Antibody variants against a NIPSNAP domain-containing protein

Target, a NIPSNAP domain-containing protein: MRPPHRLSRGILVDAISQLRMYTIQEGKMAEWLDGWTRGVLPLRRKFGFRIDGAWIVPDGNRFIWILSYDGPDGFEARDAAYYDSPDRKSMTPDPGPLIEKSENWFVTAAIKNPRVE

Starting antibody Fv, numbered sequentially along each chain: VH: QVQLQQSGPRLVRPSQTLSLTCAISGDSVSNTRPTWSWIRQSPSRGLEWLGRTYYNRKWINDYAVSVKSRITVNPDTSRNQFTLQLNSVTPEDTALYYCARRYSVEVGGTLEKEYYWGQGTLVTVSS VL: QSALTQPASVSGSPGQSITISCTGTSSNIGLYNYVNWYQQHPDKAPKVLLYENSKRPSGVSSRFSGSKSGNTASLTISGLQAEDQADYHCSSWKINSTLVFGGGTKLTVL

Backbone model:
Amino acid sequence: MRPPHRLSRGILVDAISQLRMYTIQEGKMAEWLDGWTRGVLPLRRKFGFRIDGAWIVPDGNRFIWILSYDGPDGFEARDAAYYDSPDRKSMTPDPGPLIEKSENWFVTAAIKNPRVE
Amino acid sequence: QVQLQQSGPRLVRPSQTLSLTCAISGDSVSNTRPTWSWIRQSPSRGLEWLGRTYYNRKWINDYAVSVKSRITVNPDTSRNQFTLQLNSVTPEDTALYYCARRYSVEVGGTLEKEYYWGQGTLVTVSS
Amino acid sequence: QSALTQPASVSGSPGQSITISCTGTSSNIGLYNYVNWYQQHPDKAPKVLLYENSKRPSGVSSRFSGSKSGNTASLTISGLQAEDQADYHCSSWKINSTLVFGGGTKLTVL
Repeated sequence: MRPPHRLSRGILVDAISQLRMYTIQEGKMAEWLDGWTRGVLPLRRKFGFRIDGAWIVPDGNRFIWILSYDGPDGFEARDAAYYDSPDRKSMTPDPGPLIEKSENWFVTAAIKNPRVE
Repeated sequence: QVQLQQSGPRLVRPSQTLSLTCAISGDSVSNTRPTWSWIRQSPSRGLEWLGRTYYNRKWINDYAVSVKSRITVNPDTSRNQFTLQLNSVTPEDTALYYCARRYSVEVGGTLEKEYYWGQGTLVTVSS
Repeated sequence: QSALTQPASVSGSPGQSITISCTGTSSNIGLYNYVNWYQQHPDKAPKVLLYENSKRPSGVSSRFSGSKSGNTASLTISGLQAEDQADYHCSSWKINSTLVFGGGTKLTVL
């Protein structure tokens, strides 16, 4: 039995999910992981994002993560609010210069609950 | 075709500042994919990375711990070059100094790397 | 001395394969996939042979190959030729965002 879907206020809204893949600047992966874990991750959660996973791809020094949002203002508006926030603008280390290349895709689930057969 | 041309004095006295220049042709020091480095080589210590500079939203510098208190690497966009300054030199700073470029080329969605080193400048620190 | 350990010298005959080792720690080679290999002929600047453990820049012969296991990286040169006589260096990034080199290996082709 799959868990029941959580309802948002007034309407049922499926989460919008985005996969992000970063190529990290040579020699910066440790600084990136530390800063992401201590800064990016908690601030994203404060803004109502769920972090579905995060992975290192050793070949090509890449970092992959998936974040989701189901709030009424929508993913893009919330993402903009995150980047405009004073806490993001003052984040140490600054995540931007650590990323050599960034690729993003909006994704939809191919299966609904991977923990169920 | 990228070329790196080094210049600077070959003799520096102890306690002075060593200053070297790496002039770039065929690329821009302010492009976002390349990184610009200084490396030196001596018989006693072999190859030793000193630091790098690169532009990604802002200028970033990384320096070797052993020289961090004495080193500055500066980009100069108007002359399309980058410089090394090493303060308070001693005879242990006598070495062959290289500048180098690492460039990322996008091929099929991945980044491949290309490298070029300057010709080297032998600097002797002696009274 | 050097943060990465290489043998001081190796030798081989034309047509043979040789391997040069580069041993570091869990804070450099064992942590990442950032090993570079360099060839240096006398009075010349080093030339990058391999980056990211095993990748070849454009123009580098497939006779040069690389691998890594744990804290040790290896450069293998197959079909040894006289022109391969040179010094060989390794490097790796380490956890504090600095680059470190091995002490170098002199290859003699007999």

All structures and outcomes here are computed rather than measured, each effect reflecting how a model rates the predicted interface.

1. What does light-chain K94T, in CDR-L3, do to the starting design? Result: The variant ranks worse. Neither Lys94 nor Thr94 holds a steady contact with the target, but the pose shifts. Heavy-chain Arg52 moves its hydrogen bond from the backbone of target Glu26 to that of Gly27. Heavy-chain Tyr54 leaves target Gln25 to lie against Lys28 and hydrogen-bond to Glu31. The cost therefore seems indirect, arising from how the antibody sits. The starting design remains the parent, from which the next variant is made and against which it is judged.

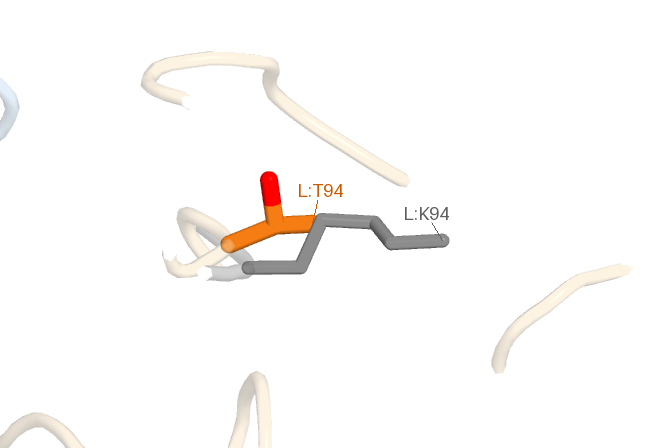
Light-chain K94T, with the old binder laid onto the new pose and no target residue near enough to draw; close-ups show old side chains in gray, new ones in orange and target residues in blue. The close-ups each come from a single predicted structure, whose polar contacts are dashed; the text follows the consensus of the predictions, so the two can differ.

2. How does the parent respond to heavy-chain Y54F and S104T together with light-chain Y34S and I95S? Result: Predicted affinity rises, and this variant becomes the parent. In the heavy chain, Phe54 of CDR-H2 still rests against target Gln25 without the tyrosine hydroxyl, and Thr104 of CDR-H3 keeps the hydrogen bond to target Glu100. In the light chain, Ser34 of CDR-L1 gives up the tyrosine's packing against target Glu26 and Asn61, while position 95 only grazes target Ala30 either way. Elsewhere, light-chain Ser97 gains packing against target Lys28, and heavy-chain Arg102 loses packing against target Glu26. These contacts do not clearly explain the gain, and no single substitution can take the credit.

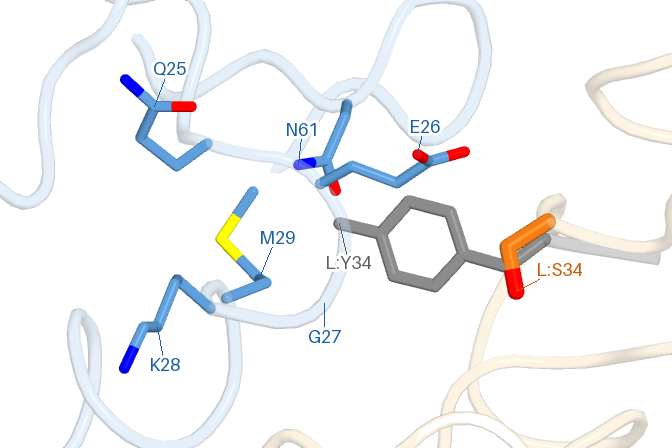
Light-chain Y34S, with target Gln25, Glu26, Gly27, Lys28, Met29 and Asn61.

3. What follows from heavy-chain T104S alone, which returns serine to this CDR-H3 position? Result: The calculation favors it, and it is carried forward. Both residues hydrogen-bond to target Glu100, so the contacts do not separate them. Serine lacks threonine's branching methyl group and may position its hydroxyl more easily. The comparison suggests that variant 2 gains in spite of S104T.

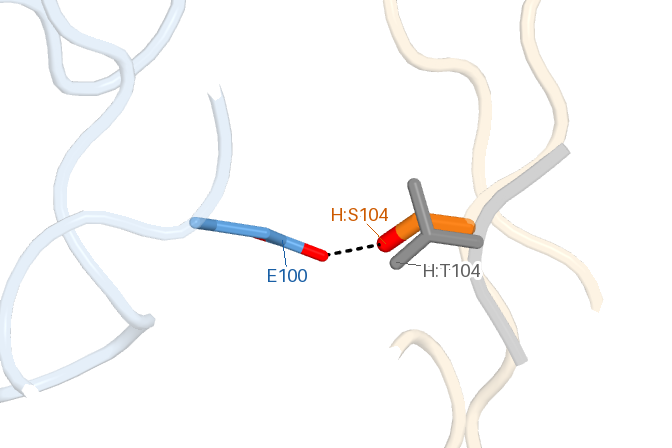
Heavy-chain T104S, with target Glu100.

4. How does heavy-chain R52H fare alongside light-chain K55E? Result: The pair ranks far worse and is dropped. In the parent, heavy-chain Arg52 of CDR-H2 hydrogen-bonds to the backbone of target Glu26, despite lying near the like charge of target Lys28. Light-chain Lys55 of CDR-L2 forms a salt bridge with target Asp59. The model cannot place the variant reliably, so its contacts are unknown. Histidine may be too short to reach the backbone, and glutamate would face an acidic residue. Either or both could be responsible.

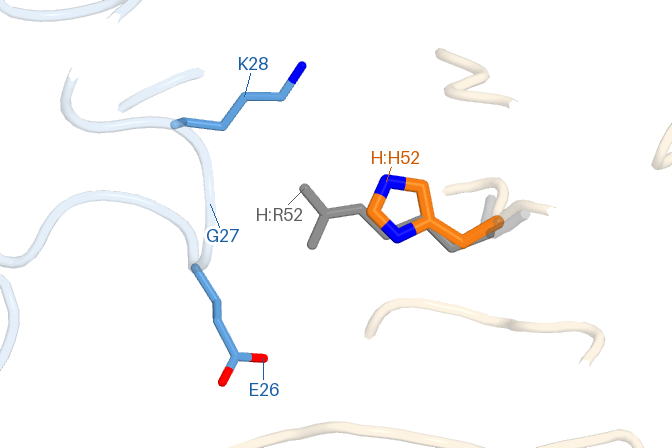
Heavy-chain R52H, laid onto the parent's pose, with target Glu26, Gly27 and Lys28.

5. What happens when heavy-chain P34S, in CDR-H1, accompanies light-chain K94T? Result: The variant is predicted to bind better, and both substitutions enter the parent. Heavy-chain position 34 has no lasting target contact before or after, and light-chain position 94 only brushes target Gly27. The gains appear at other residues. Heavy-chain Arg33 hydrogen-bonds to the backbone of target Glu100, heavy-chain Arg102 again packs against target Glu26, and light-chain Glu52 hydrogen-bonds to target Asn61. Removing a rigid proline may let the neighboring Arg33 turn toward the target. K94T alone is unfavorable in variant 1, but that parent differs, so the credit cannot be firmly assigned.

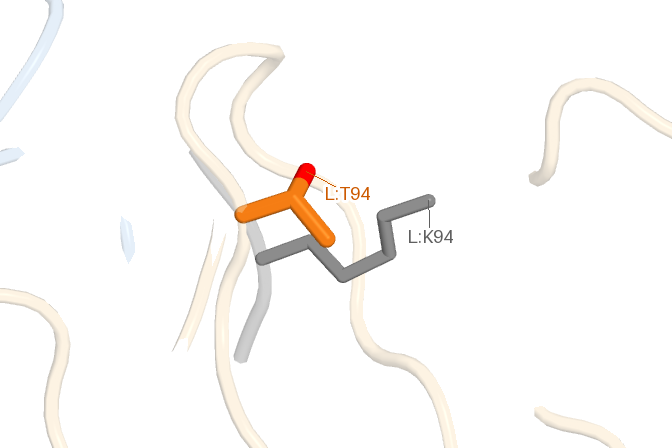
Light-chain K94T, with no target residue near enough to draw.

6. Where does a variant with heavy-chain R33T, N56F, L111S and Y115F rank? Result: It ranks far worse, and the parent stays. In CDR-H2, Asn56 hydrogen-bonds to the backbone of target Pro97 and Ile99, whereas Phe56 offers only packing, against Pro97 and Glu100. Heavy-chain Thr33 loses the bond to the target Glu100 backbone. In CDR-H3, Ser111 gives up leucine's packing against target Thr23, Glu100 and Lys101, and Phe115 loses a faint contact with target Glu26. Hydrogen bonds from heavy-chain Ser104 and Gly109 and light-chain Glu52 also disappear. The hold around target Glu100 and Lys101 appears to loosen in several ways at once.

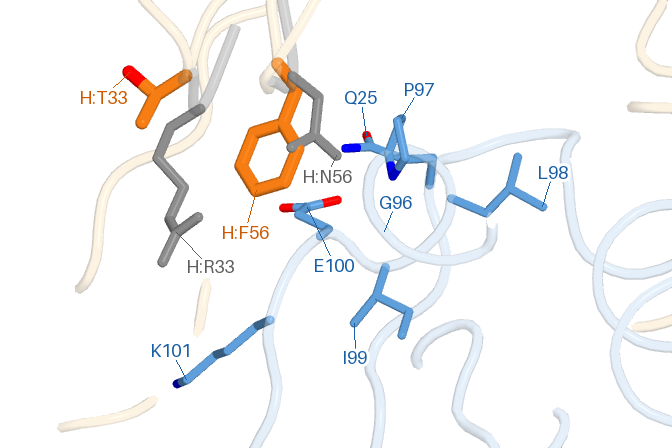
Heavy-chain N56F and R33T, with target Gln25 and Gly96 through Lys101.

7. What is the effect of heavy-chain N56R, G109D and L111Y with light-chain Y32F? Result: Predicted affinity falls sharply, so none is kept. Heavy-chain Arg56 bonds to the backbone of target Ile99 but no longer to that of Pro97. Heavy-chain Asp109 loses glycine's backbone hydrogen bond to target Lys101, and heavy-chain Arg33 loses its bond to target Glu100. The aromatic substitutions change less: heavy-chain Tyr111 keeps leucine's packing partners, and light-chain Phe32 of CDR-L1 still covers target Met29, Ala30 and Leu33, though no longer Ile56. The missing hydrogen bonds are a plausible cause, but none is isolated.

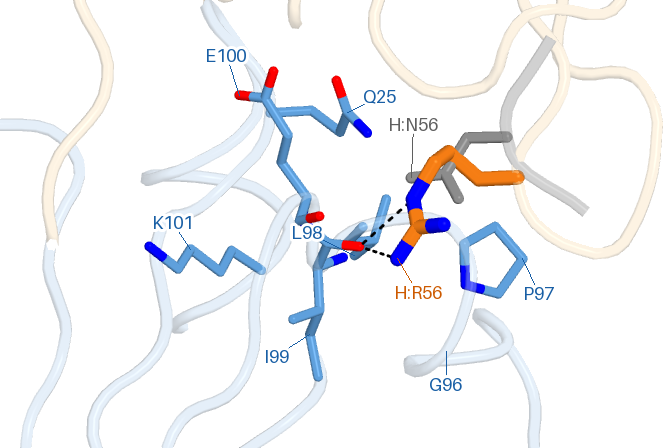
Heavy-chain N56R, with target Gln25 and Gly96 through Lys101.

8. How does the model treat heavy-chain T110Y and Y115K combined with light-chain N33L and S97W? Result: The calculation strongly disfavors the set, and the parent is unchanged. No dependable pose emerges, leaving only the old contacts as a guide. Light-chain Ser97 of CDR-L3 fits closely against the target, hydrogen-bonding to the Gly27 backbone and to Glu31 while packing against Lys28. Tryptophan would remove its hydroxyl and could crowd the site. The other three positions only skim the target, although they may help shape their loops.

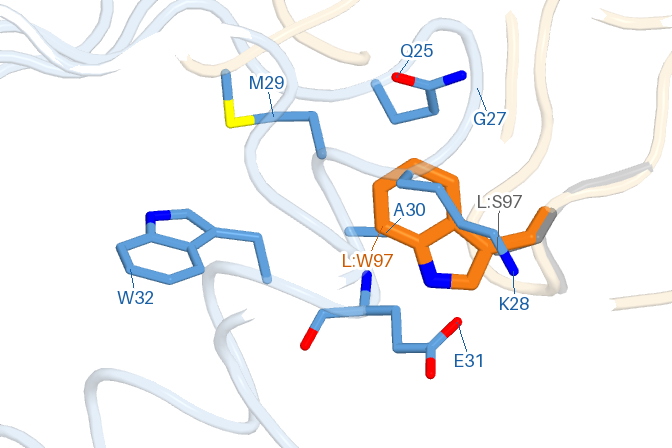
Light-chain S97W, laid onto the parent's pose, with target Gln25 and Gly27 through Trp32.

9. What comes of pairing heavy-chain T32H with heavy-chain Y115K? Result: By the model, this variant is far less likely to bind, and it is set aside. Its placement on the target is uncertain. In the parent, heavy-chain Thr32 and Tyr115 make only glancing contact with target Glu100 and Glu26, respectively, which does not explain so large a loss. Y115K is shared with variant 8, suggesting that the tyrosine may support the base of CDR-H3, but neither variant tests it alone.

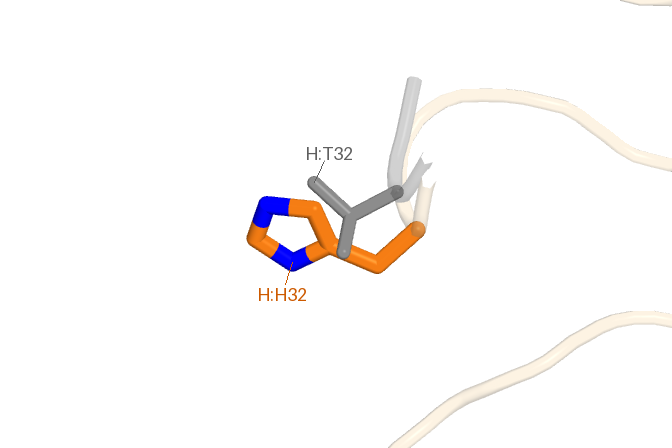
Heavy-chain T32H, laid onto the parent's pose, with no target residue near enough to draw.

10. How do heavy-chain R52D and F54H, both in CDR-H2, affect the design? Result: It is predicted to bind far worse, and the parent stands. The model finds no convincing arrangement of the complex. Aspartate cannot donate the hydrogen bond that Arg52 gives to the target Glu26 backbone, and histidine is a smaller, more polar surface than Phe54 for target Gln25 and Lys28. A negative charge near Lys28 might look attractive, but any such benefit fails to rescue this pair.

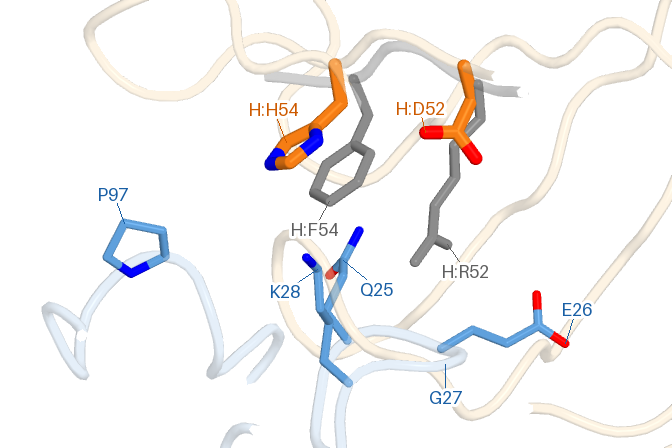
Heavy-chain F54H and R52D, laid onto the parent's pose, with target Gln25 through Lys28 and Pro97.

11. What do heavy-chain N56Y and Y115F do together? Result: Predicted affinity drops steeply, and neither is retained. Heavy-chain Tyr56 still lies against target Pro97 but lacks asparagine's hydrogen bonds to the Pro97 and Ile99 backbone. Heavy-chain Phe115 loses the marginal contact with target Glu26. In the light chain, Trp93 gains a hydrogen bond to target Glu26 while Glu52 loses its bond to target Asn61. A ring seems a poor replacement for a small amide that pairs with backbone, although Y115F is present both here and in variant 6 and may contribute.

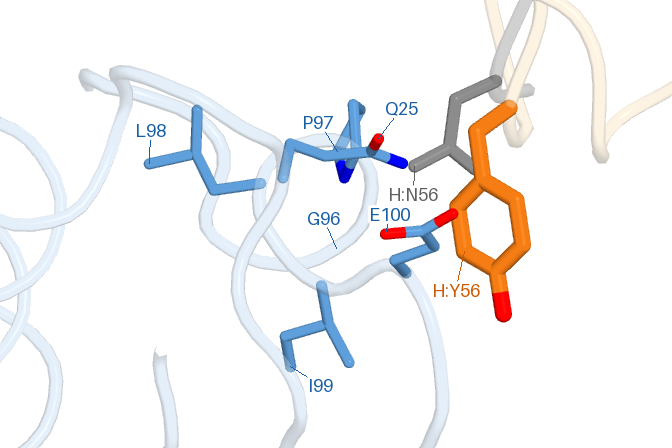
Heavy-chain N56Y, with target Gln25 and Gly96 through Glu100.

12. How does heavy-chain R52H with light-chain Y32V, W93Y and S97Q compare with the parent? Result: It ranks far worse and is not carried forward. There is no trustworthy pose, but all four original residues touch the target. Heavy-chain Arg52 bonds to the target Glu26 backbone. In the light chain, Tyr32 covers the hydrophobic target residues Met29, Ala30, Leu33 and Ile56, Trp93 lies over target Glu26 and Gly27, and Ser97 bonds to target Gly27 and Glu31. Shrinking the two large side chains while altering the reach of both polar ones probably spoils the fit across this patch.

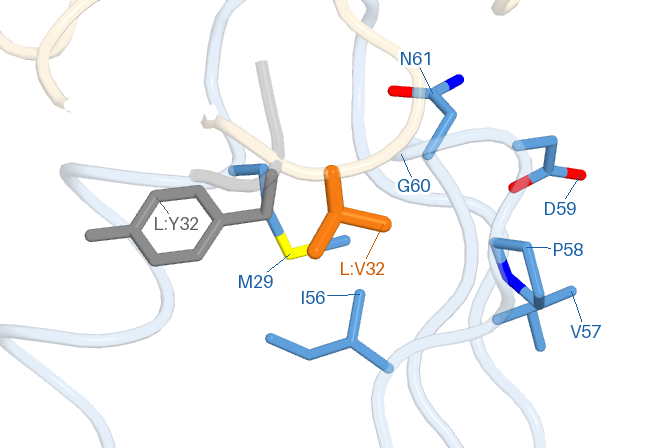
Light-chain Y32V, laid onto the parent's pose, with target Met29 and Ile56 through Asn61.

13. What does heavy-chain F54Q do by itself? Result: The variant is predicted to bind worse, so Phe54 stays. The phenyl ring packs against target Gln25 and Lys28, and glutamine exchanges that packing for a hydrogen bond to Gln25. Here the loss belongs to one substitution. Polar target residues still have aliphatic stretches, and covering them with a ring is apparently worth more than a hydrogen bond that must compete with water.

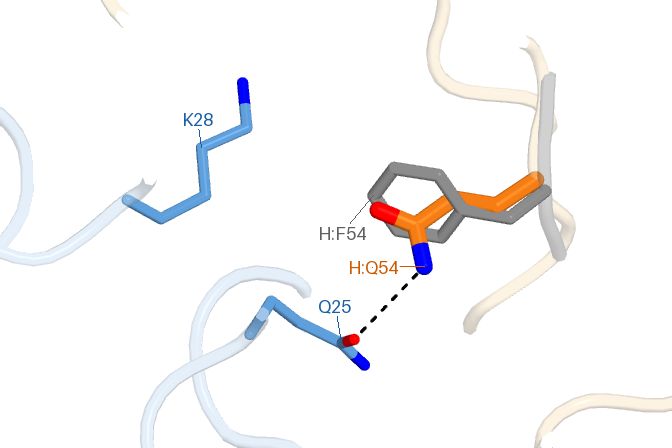
Heavy-chain F54Q, with target Gln25 and Lys28.

14. What is the outcome of heavy-chain N56T, R102S and G109E plus light-chain N33W? Result: The combination is heavily disfavored by the calculation, and the parent is retained. Heavy-chain Thr56 keeps the bond to the target Pro97 backbone but misses Ile99. In CDR-H3, Ser102 loses arginine's salt bridge and packing with target Glu26, while Glu109 keeps the backbone bond to target Lys101 but brings a negative charge near target Glu103. Light-chain Trp33 adds packing against target Ala30, and light-chain Ser97 loses its bond to target Glu31. The polar losses and the repulsion likely outweigh the added packing.

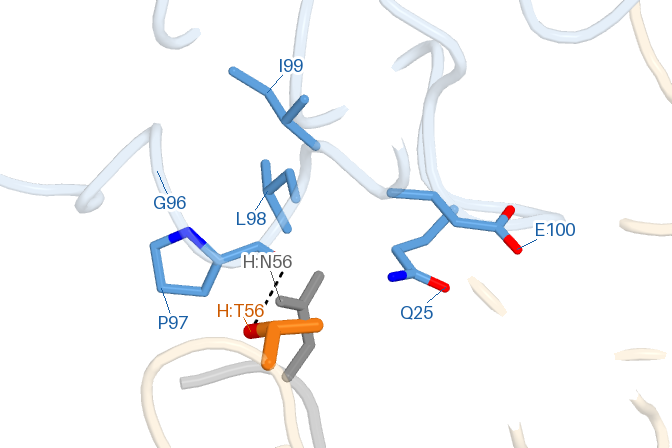
Heavy-chain N56T, with target Gln25 and Gly96 through Glu100.

15. How does the design fare with heavy-chain F54Y and S104T and light-chain P57A and W93F? Result: It ranks worse, leaving the parent in place. Heavy-chain Tyr54 packs against target Gln25 but not Lys28, and heavy-chain Thr104 keeps its bond to target Glu100 while adding packing there. Light-chain Phe93 covers target Glu26 and Gly27 as tryptophan does, and light-chain position 57 makes no stable contact either way. Heavy-chain Arg57 also approaches the like charge of target Arg88. The contact changes are modest, and the outcome agrees with the preference for serine in variant 3, though the other substitutions may share the cost.

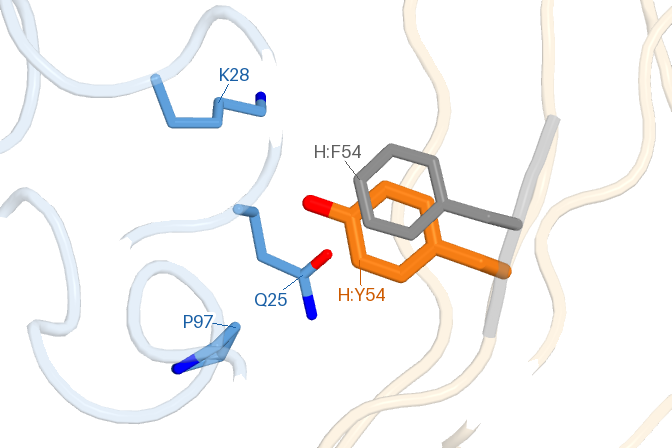
Heavy-chain F54Y, with target Gln25, Lys28 and Pro97.

The best design overall is variant 5, which ranks far better than the start and has a confidently predicted interface. It differs from the start by heavy-chain P34S and Y54F and light-chain Y34S, K94T and I95S.

Final sequence: VH: QVQLQQSGPRLVRPSQTLSLTCAISGDSVSNTRSTWSWIRQSPSRGLEWLGRTFYNRKWINDYAVSVKSRITVNPDTSRNQFTLQLNSVTPEDTALYYCARRYSVEVGGTLEKEYYWGQGTLVTVSS VL: QSALTQPASVSGSPGQSITISCTGTSSNIGLYNSVNWYQQHPDKAPKVLLYENSKRPSGVSSRFSGSKSGNTASLTISGLQAEDQADYHCSSWTSNSTLVFGGGTKLTVL

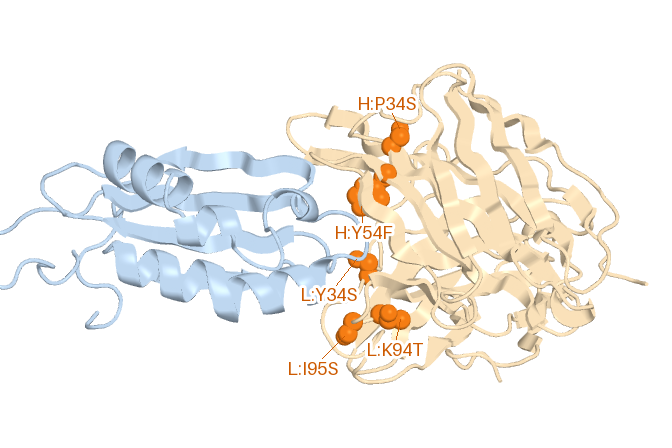
The whole final complex, with the target in pale blue, the binder in pale orange and side chains that differ from the start as orange spheres.

The predictions favor a binder that hydrogen-bonds to the target's exposed backbone and packs closely beside it. Along target Pro97 to Lys101, this means a small amide at heavy-chain Asn56, a long donor at heavy-chain Arg33 and a backbone bond from heavy-chain Gly109. Heavy-chain Leu111 supplies hydrophobic packing, and serine is preferred over threonine at heavy-chain position 104. Heavy-chain Lys58 and Glu106 add salt bridges to target Asp94 and Lys101, although no variant tests them.

Along target Gln25 to Leu33, the favored design uses heavy-chain Arg52 for the Glu26 backbone and heavy-chain Arg102 for its charge. Aromatic rings at heavy-chain Phe54 and light-chain Tyr32 and Trp93 cover the surface, with a compact hydroxyl at light-chain Ser97. Light-chain Lys55 complements target Asp59 on a nearby loop.

The calculations disfavor variants that put bulky residues at heavy-chain position 56 or light-chain position 97, acidic residues at heavy-chain position 109 or light-chain position 55, or shorter side chains in place of heavy-chain Arg52 or Arg102. Variants that replace heavy-chain Tyr115 also rank poorly, despite its slight contact. Most of this evidence comes from combined substitutions, so the firmest predicted preferences are the two isolated in the heavy chain: phenylalanine over glutamine at position 54, and serine over threonine at position 104.